Side-chain recognition between an antibody Fv and an XRE family regulator

The target is an XRE family transcriptional regulator from Microbacteriaceae: MPEPSSEASRILGDRLRRRRRQLSLNQEAVAHRAGLNVSNYARIERGHGNPTFHTLIRLAAVLGLEPGELMSGFSAEHLPEPRGGPETVLIRRLR

The starting binder is an antibody Fv: VH: QVQLVQSGAEVKKPGASVKVSCKAFGYTFTDYEIHWVRQAPGQGLEWVGWIAPKDGFSRYAQKFQGRVTMTRDTSISTAYMELSRLRSDDTAVYYCARFVDGGGENYFDYWGQGTMVTVSS VL: DIQMTQSPSSVSASVGDRVTIACQASQSVKKYLNWYQQRPGKAPQLLIYKASNLASGVPSRFSGSGSGTDFTLTINSLQPEDFATYYCQQSFKEPYTFGGGTKLEIK

Here is the predicted structure of the unmutated complex.
Amino acid sequence: MPEPSSEASRILGDRLRRRRRQLSLNQEAVAHRAGLNVSNYARIERGHGNPTFHTLIRLAAVLGLEPGELMSGFSAEHLPEPRGGPETVLIRRLR
Amino acid sequence: QVQLVQSGAEVKKPGASVKVSCKAFGYTFTDYEIHWVRQAPGQGLEWVGWIAPKDGFSRYAQKFQGRVTMTRDTSISTAYMELSRLRSDDTAVYYCARFVDGGGENYFDYWGQGTMVTVSS
Amino acid sequence: DIQMTQSPSSVSASVGDRVTIACQASQSVKKYLNWYQQRPGKAPQLLIYKASNLASGVPSRFSGSGSGTDFTLTINSLQPEDFATYYCQQSFKEPYTFGGGTKLEIK
């Protein structure tokens, strides 16, 4: 399956890399502690992953972060438009 | 054509400070850490520490802790290393180097030309 | 800290020779081992990363091998431009440390 690429995935990957580097860890150490394959973790850091909610929680724990710190500041604008058209755009306009 | 260009040679007296600059060209400065490595005359290479230009976070080898400060100015793509309370054994060429990290890769792919710092009484 | 020991400290060789340089780490660095070439008066340049991968533009006469604590750089068929000092460097754990260097001189 091709991995998603979005502004959200880019921002998440950057946060993970920054925190990991602050802790002086290599990618192997983080992946191992999080129960991830190192190549999958590397893909997440490059912004080419869409990790599950459980994976996000595990990564936060490994990196000594609250999960909310990883998720802060995201909005639907950081995602590509949904398949099937702009129905979510209509909901946003009603605000 | 990635390039790191450093400031010119410095002659300092013991007890003084020195600030060396490293200007980056040909890549997105905030995407890579800048590490500093020094080489005393006729000697090997010694790692000093690093700075992440995106947020300014830095980490230093323990022997330099308390004497070195690394900073950057992202508007001019320039990293700085300041070493204080200089001693004669700080005489060395100081290099900046771009650090590649990720995918099991951890290495210095591009280096500045070096800045000779001479500490003499 | 992880100590890196290179041997020999210097070697004299002729153009066309094969030269082998050893690097030993005081504890396992897995494959986080790099090799740099430094010509006189110049900055180091990356040759080999992750023990055995050639950096961009590096001739195939250079090769690296090893894992854990014992690593080797091999130069097949020496050329005049290969006379330089070679450093191994571990990037497994901070502080990143270098071997003492091996000076390769023309015989």
């Amino acid at each position: 399956m091709p991995e998603p690429s979005s502004e959200a995935s880019r921002i998440l990957g950057d946060r993970l890399r920054r925190r990991r580097r602050q802790l002086s860890l290599n990618q192997e150490a983080v992946a191992h502690r999080a129960g991830l394959n190192v190549s999958n973790y590397a893909r997440i850091e490059r912004g080419h992953g869409n990790p599950t909610f459980h994976t996000l929680i595990r990564l936060a724990a490994v990196l000594g972060l609250e999960p909310g710190e990883l998720m802060s500041g995201f909005s639907a604008e950081h995602l590509p438009e949904p398949r099937g058209g702009p129905e979510t755009v209509l909901i946003r306009r009603l605000r | 054509q990635v390039q790191l260009v450093q400031s010119g040679a410095e002659v300092k007296k013991p007890g003084a400070s020195v600030k060396v600059s490293c200007k980056a060209f040909g890549y997105t400065f905030t995407d890579y850490e800048i590490h500093w490595v020094r080489q005393a005359p006729g000697q090997g290479l010694e790692w000093v520490g690093w700075i992440a230009p995106k947020d300014g976070f830095s980490r230093y080898a323990q022997k330099f802790q308390g004497r070195v400060t690394m900073t950057r100015d992202t508007s001019i793509s320039t990293a700085y290393m300041e070493l204080s309370r200089l001693r004669s054994d700080d005489t060395a060429v100081y290099y900046c180097a771009r650090f590649v990290d990720g995918g099991g890769e951890n290495y210095f792919d591009y280096w500045g030309q070096g800045t000779m710092v001479t500490v003499s009484s | 800290d992880i100590q890196m020991t290179q041997s020999p400290s210097s070697v004299s060789a002729s153009v066309g020779d094969r030269v082998t340089i050893a690097c030993q780490a005081s504890q396992s660095v897995k494959k986080y081992l790099n090799w740099y070439q430094q010509r006189p008066g110049k900055a180091p340049q990356l040759l080999i990363y992750k023990a055995s991968n050639l950096a961009s533009g590096v001739p195939s006469r250079f090769s690296g091998s090893g894992s854990g604590t014992d690593f080797t750089l091999t130069i097949n068929s020496l050329q005049p431009e290969d006379f330089a000092t070679y450093y191994c460097q571990q990037s497994f754990k901070e502080p990143y440390t270098f071997g003492g260097g091996t000076k390769l001189e023309i015989k």

Numbering runs sequentially along each chain. The site is a largely helical, arginine-rich surface. Target Asp14, Arg17, Arg18, Arg20, Arg21 and Gln22 face mainly the heavy chain, with Arg21 lying against heavy-chain Glu33 and Trp50. A target loop bearing Ser24 and Asn26 meets the light chain and leads into a helix carrying Gln27 and Glu28. All structures and outcomes here are computed rather than measured.

Each variant makes one change to the best design so far. For heavy-chain N106Y, in CDR-H3, the predicted outcome is a loss of affinity. The asparagine only grazes target Asn26, whereas the tyrosine rests against it and hydrogen-bonds to the backbone of target Gln27. Other contacts form too, but light-chain Tyr32 loses its packing against target Asn26, and heavy-chain Asp101 trades a salt bridge with target Arg17 for one with Arg21. The rearrangement may cost more than the ring contributes, and the starting design stays.

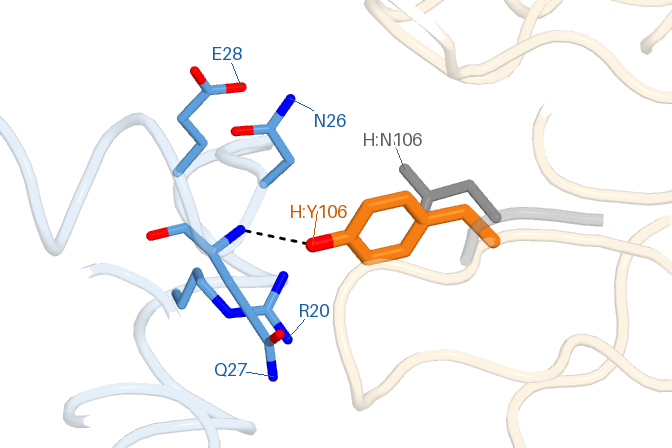
Heavy-chain N106Y, with the old side chain in gray, the new one in orange, and target Arg20, Asn26, Gln27 and Glu28 in blue. Here and below, any dashes link polar atoms that lie close in one sampled model; the discussion ignores those that don't recur across predictions.

Carrying heavy-chain G104T, the Fv is predicted to be a stronger binder. This CDR-H3 glycine makes only glancing contact with target Gln27. Threonine reaches target Glu28 and Val38, while heavy-chain Phe99 settles against target Arg21. A small side chain appears to cover surface that glycine leaves unused, and the change is carried forward.

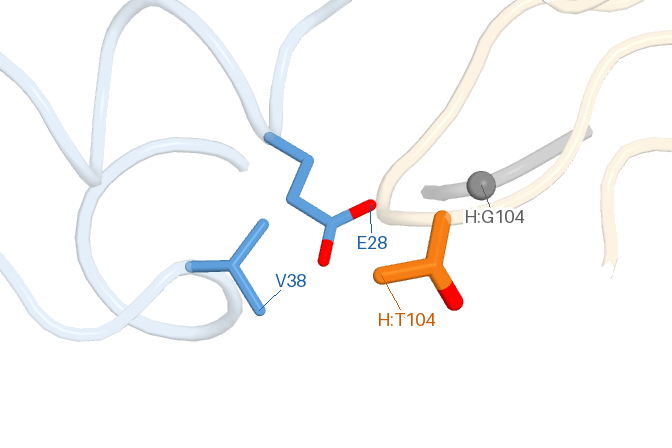
Heavy-chain G104T beside target Glu28 and Val38.

What heavy-chain D55Y produces is much weaker predicted binding. In the best design so far this CDR-H2 aspartate only brushes target Arg18 and Gln22, yet with tyrosine the complex cannot be modelled reliably. Such light contacts do not explain so large a loss, although a compact acid plausibly suits the basic surroundings better than a bulky ring. The aspartate is retained.

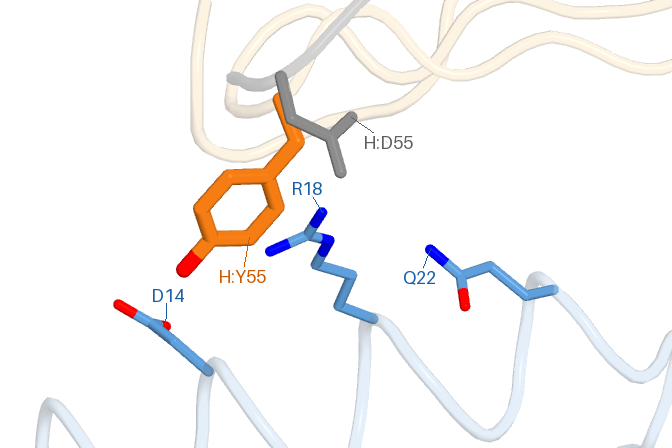
Heavy-chain D55Y laid onto the earlier design's pose, with target Asp14, Arg18 and Gln22.

If heavy-chain F99L is engineered into CDR-H3, the target is expected to find the Fv a far looser partner. Phenylalanine lies against target Arg21, which leucine scarcely reaches. Despite new contacts with target Gln22 and Ser24, the salt bridge to target Asp14, a hydrogen bond to Gln27 and the packing against Val38 disappear. The spread of these losses suggests that the ring helps position the heavy-chain loops, and it stays.

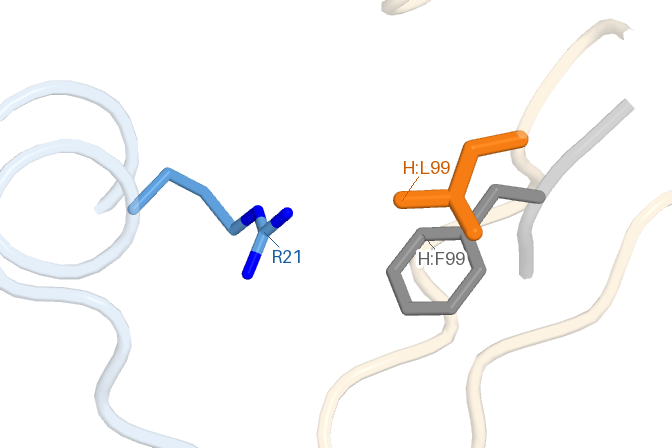
Heavy-chain F99L beside target Arg21.

Should light-chain Y32S be adopted, the target is predicted to be held more weakly. The CDR-L1 tyrosine lies across target Asn26 and Glu28 and hydrogen-bonds to the latter. Serine keeps a hydroxyl but seems too short to use it, making no lasting contact. Heavy-chain Gly103 and Thr104 also lose their respective holds on target Gln27 and Val38. The change is dropped.

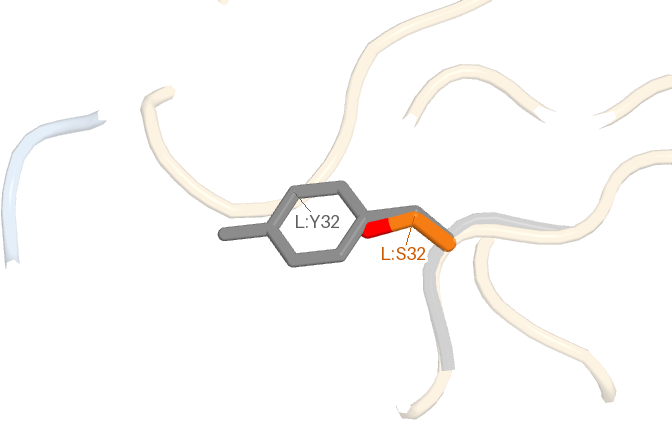
Light-chain Y32S, with the old binder laid onto the new pose and no target residue near enough to be drawn.

If light-chain Y32L is introduced, the computed verdict for binding is severe impairment. Leucine gives up the tyrosine's contacts with target Glu28 and only skims Asn26, and heavy-chain Glu33 no longer packs against target Arg21. Hydrophobic bulk alone appears a poor match for this polar patch, so tyrosine remains.

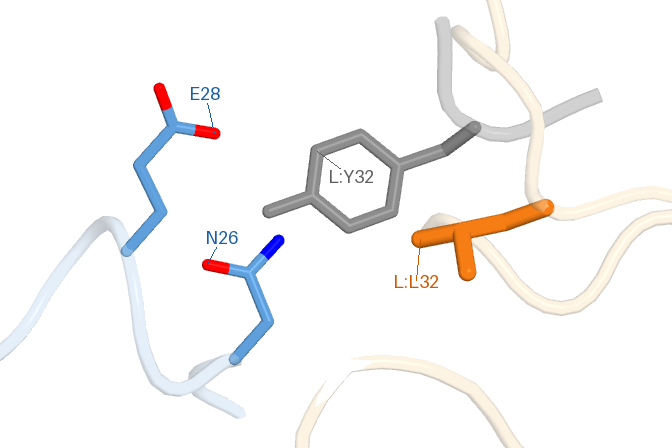
Light-chain Y32L beside target Asn26 and Glu28.

For heavy-chain D101Q, the predicted outcome is a large loss of affinity. The CDR-H3 aspartate forms salt bridges with target Arg17 and Arg20, though it also lies near the like charge of target Glu45. The glutamine variant yields no dependable binding arrangement. A neutral amide would relieve that repulsion, but the attraction to the arginines probably matters more. The change is not kept.

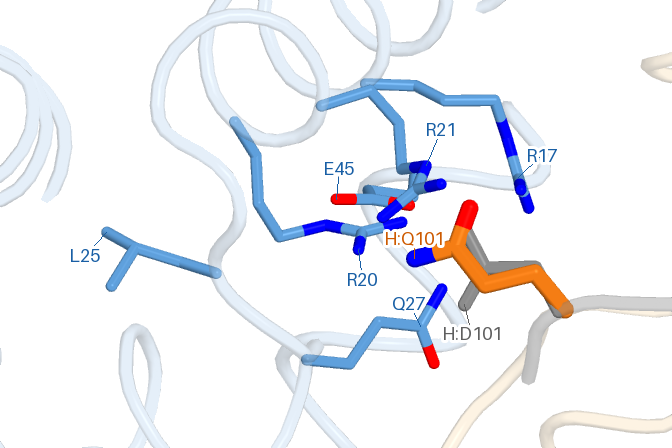
Heavy-chain D101Q laid onto the earlier design's pose, among target residues including Arg17, Arg20, Arg21 and Glu45.

Carrying heavy-chain E33D, the Fv is expected to be a much weaker binder than the best design so far. The CDR-H1 glutamate both packs against target Arg21 and pairs with its charge. Aspartate keeps that salt bridge and adds one to target Arg17, but loses the packing. The extra methylene seems to give a fit that further charge pairing cannot replace, and glutamate stays.

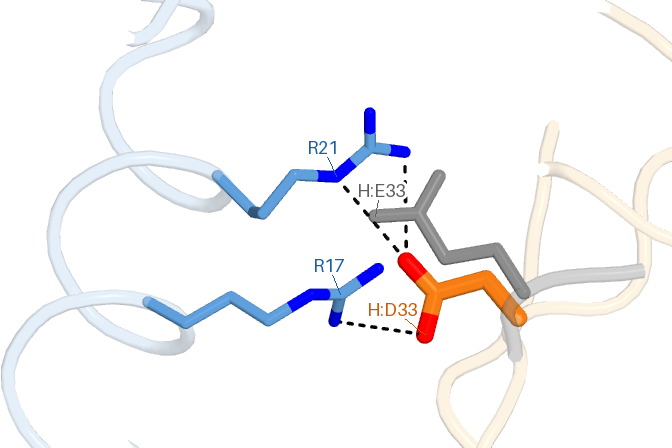
Heavy-chain E33D beside target Arg17 and Arg21.

What heavy-chain F57L produces is tighter modelled binding. In CDR-H2, phenylalanine rests on target Gln22 alone, whereas leucine fits against Arg18, Arg21 and Gln22. Heavy-chain Arg59 gains packing against target Ser24, while heavy-chain Phe99 loses its packing against target Arg21, so that particular contact appears dispensable. The branched leucine probably nests better than a flat ring among the aliphatic stems of these helical side chains. It joins heavy-chain G104T in the best design so far.

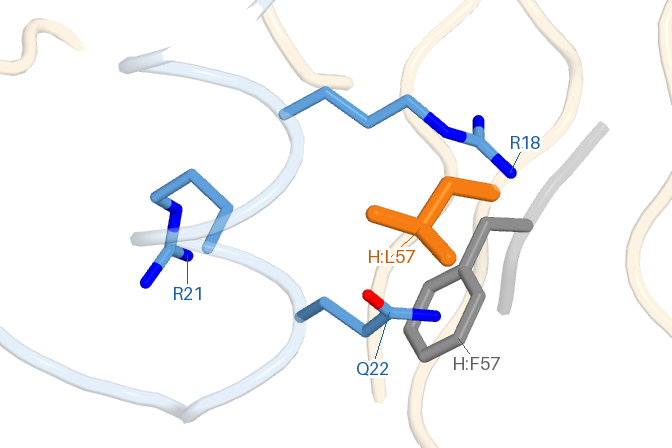
Heavy-chain F57L beside target Arg18, Arg21 and Gln22.

If heavy-chain T104I is built into this design, the Fv is predicted to become a far looser partner. Threonine sits against target Glu28 and Val38, but with isoleucine no trustworthy placement emerges. Since threonine outperforms both glycine and isoleucine, the position may call for modest bulk with some polarity beside the target's carboxylate. Threonine is retained.

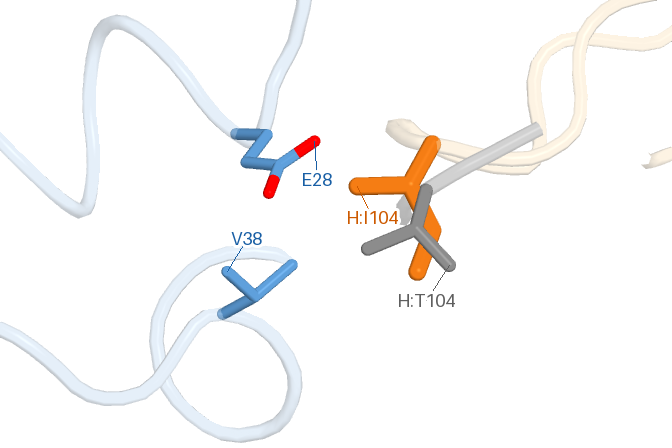
Heavy-chain T104I laid onto the earlier design's pose, with target Glu28 and Val38.

Should heavy-chain D101S be adopted, the target is expected to be held much more weakly. The aspartate at this stage pairs with target Arg20, still close to Glu45, and the serine variant cannot be placed with confidence. A small neutral residue thus fares poorly, as the larger glutamine does, which points to the negative charge as the likely requirement. Aspartate stays.

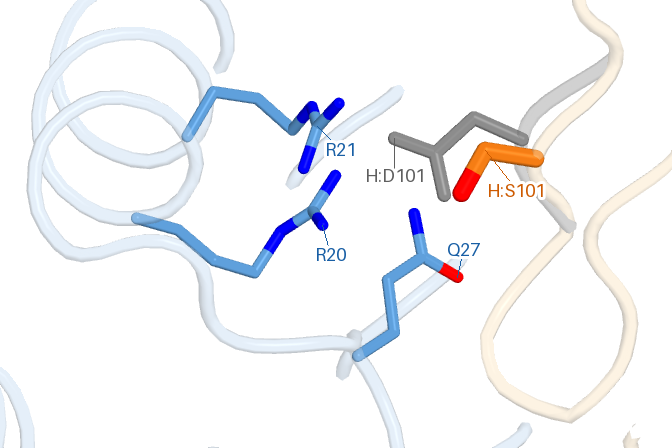
Heavy-chain D101S laid onto the earlier design's pose, with target Arg20, Arg21 and Gln27.

If heavy-chain W50Q is introduced, the computed verdict is greatly impaired binding. The CDR-H2 tryptophan lies against target Arg21, and with glutamine the bound geometry becomes uncertain. An indole offers arginine a broad, electron-rich face that an amide presumably cannot imitate. The change is set aside.

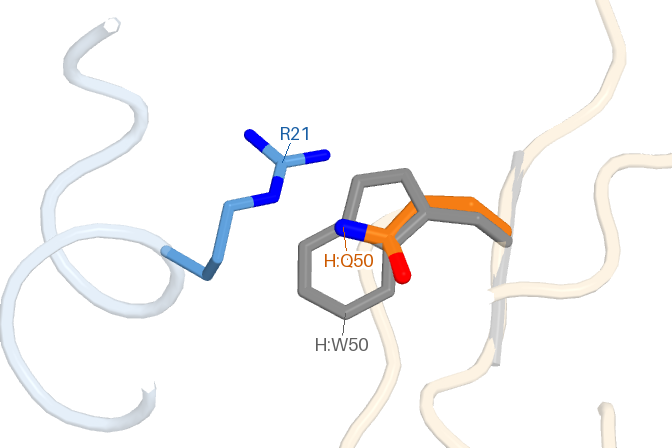
Heavy-chain W50Q laid onto the earlier design's pose, with target Arg21.

For light-chain Y32K, the predicted outcome is a loss of affinity. Lysine preserves the packing against target Asn26 but not the hydrogen bond to Glu28. It forms no salt bridge with that acid, and light-chain Lys30 loses its own. New links from heavy-chain Asp55 to target Arg17 and from the light-chain Phe92 backbone to target Asn26 apparently do not compensate. Serine, leucine and lysine all forfeit the bond to target Glu28, suggesting that the reach and hydroxyl of tyrosine work together, and it is kept.

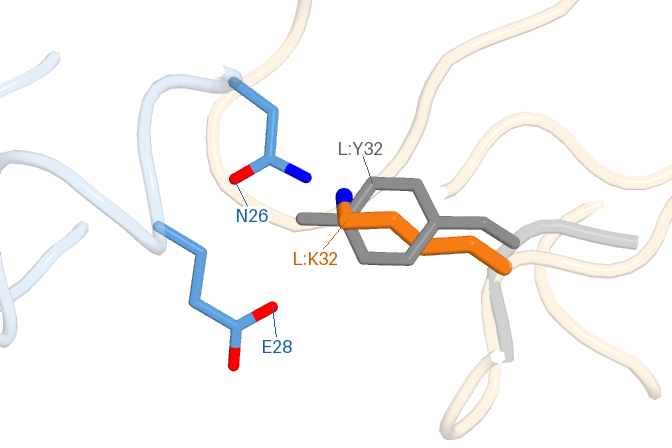
Light-chain Y32K beside target Asn26 and Glu28.

Carrying heavy-chain H35Y, the Fv is modelled as a weaker binder. The CDR-H1 histidine hardly meets target Arg21, while tyrosine hydrogen-bonds to it. Further hydrogen bonds appear elsewhere, but heavy-chain Arg59 and light-chain Tyr32 lose their packing against target Ser24 and Asn26, and heavy-chain Lys54 approaches the like charge of target Arg10. The larger ring may shift the fit unfavorably, and histidine remains.

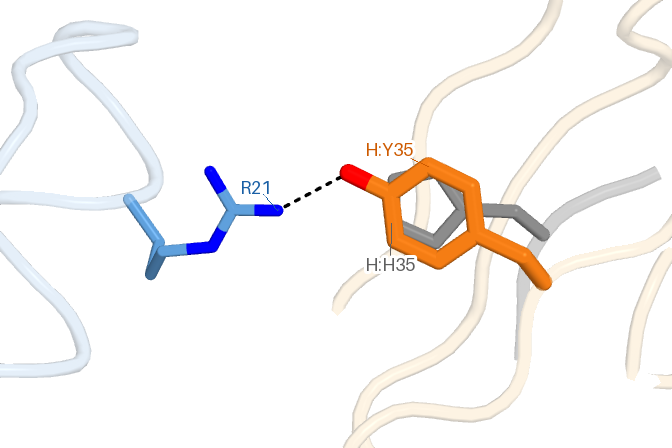
Heavy-chain H35Y beside target Arg21.

What heavy-chain G102V produces is tighter predicted binding. The CDR-H3 glycine grazes target Gln27, and valine only brushes Gln27 and Arg46, so direct contact explains little. Elsewhere, heavy-chain Asp101 no longer lies close to target Glu45, and the light-chain Phe92 backbone hydrogen-bonds to target Asn26. Valine may restrict a glycine-rich loop to a more suitable shape. The change is kept.

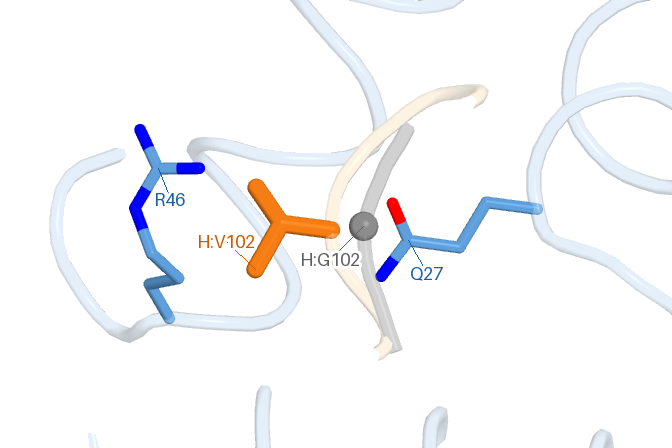
Heavy-chain G102V beside target Gln27 and Arg46.

The best design overall carries heavy-chain F57L+G102V+G104T, has a confidently modelled interface, and is predicted to bind far better than the start. Its sequence is: VH: QVQLVQSGAEVKKPGASVKVSCKAFGYTFTDYEIHWVRQAPGQGLEWVGWIAPKDGLSRYAQKFQGRVTMTRDTSISTAYMELSRLRSDDTAVYYCARFVDVGTENYFDYWGQGTMVTVSS VL: DIQMTQSPSSVSASVGDRVTIACQASQSVKKYLNWYQQRPGKAPQLLIYKASNLASGVPSRFSGSGSGTDFTLTINSLQPEDFATYYCQQSFKEPYTFGGGTKLEIK

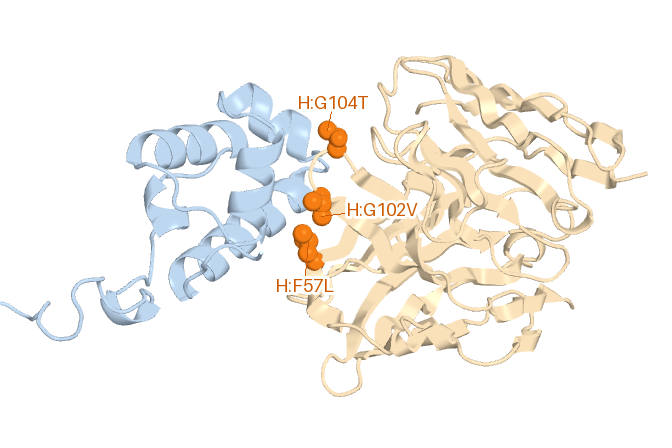
The whole final complex, with the target in pale blue, the binder in pale orange and the side chains of heavy-chain F57L+G102V+G104T as orange spheres.

The predictions favor a binder that meets the target's arginines with acids and close packing. Target Arg21 is central, held by the aromatic face of heavy-chain Trp50, the full-length acid of heavy-chain Glu33, the branched heavy-chain Leu57 and a salt bridge from light-chain Glu94. Heavy-chain Asp101 pairs with target Arg20 and Arg21, heavy-chain Asp55 with target Arg18, and heavy-chain Lys54 with target Asp14. Around target Asn26, Glu28 and Val38, the favored partners are light-chain Tyr32 and Lys30 and the small, polar heavy-chain Thr104. Heavy-chain Phe99 and Val102 probably contribute through loop shape.

The predictions disfavor neutralizing heavy-chain Asp101, shortening heavy-chain Glu33, and removing the rings of heavy-chain Trp50, heavy-chain Phe99 or light-chain Tyr32. They also weigh against tyrosine at heavy-chain positions 35, 55 and 106, and isoleucine at heavy-chain position 104. On this surface, an added hydrogen bond or salt bridge is not expected to be enough when it disturbs the surrounding fit.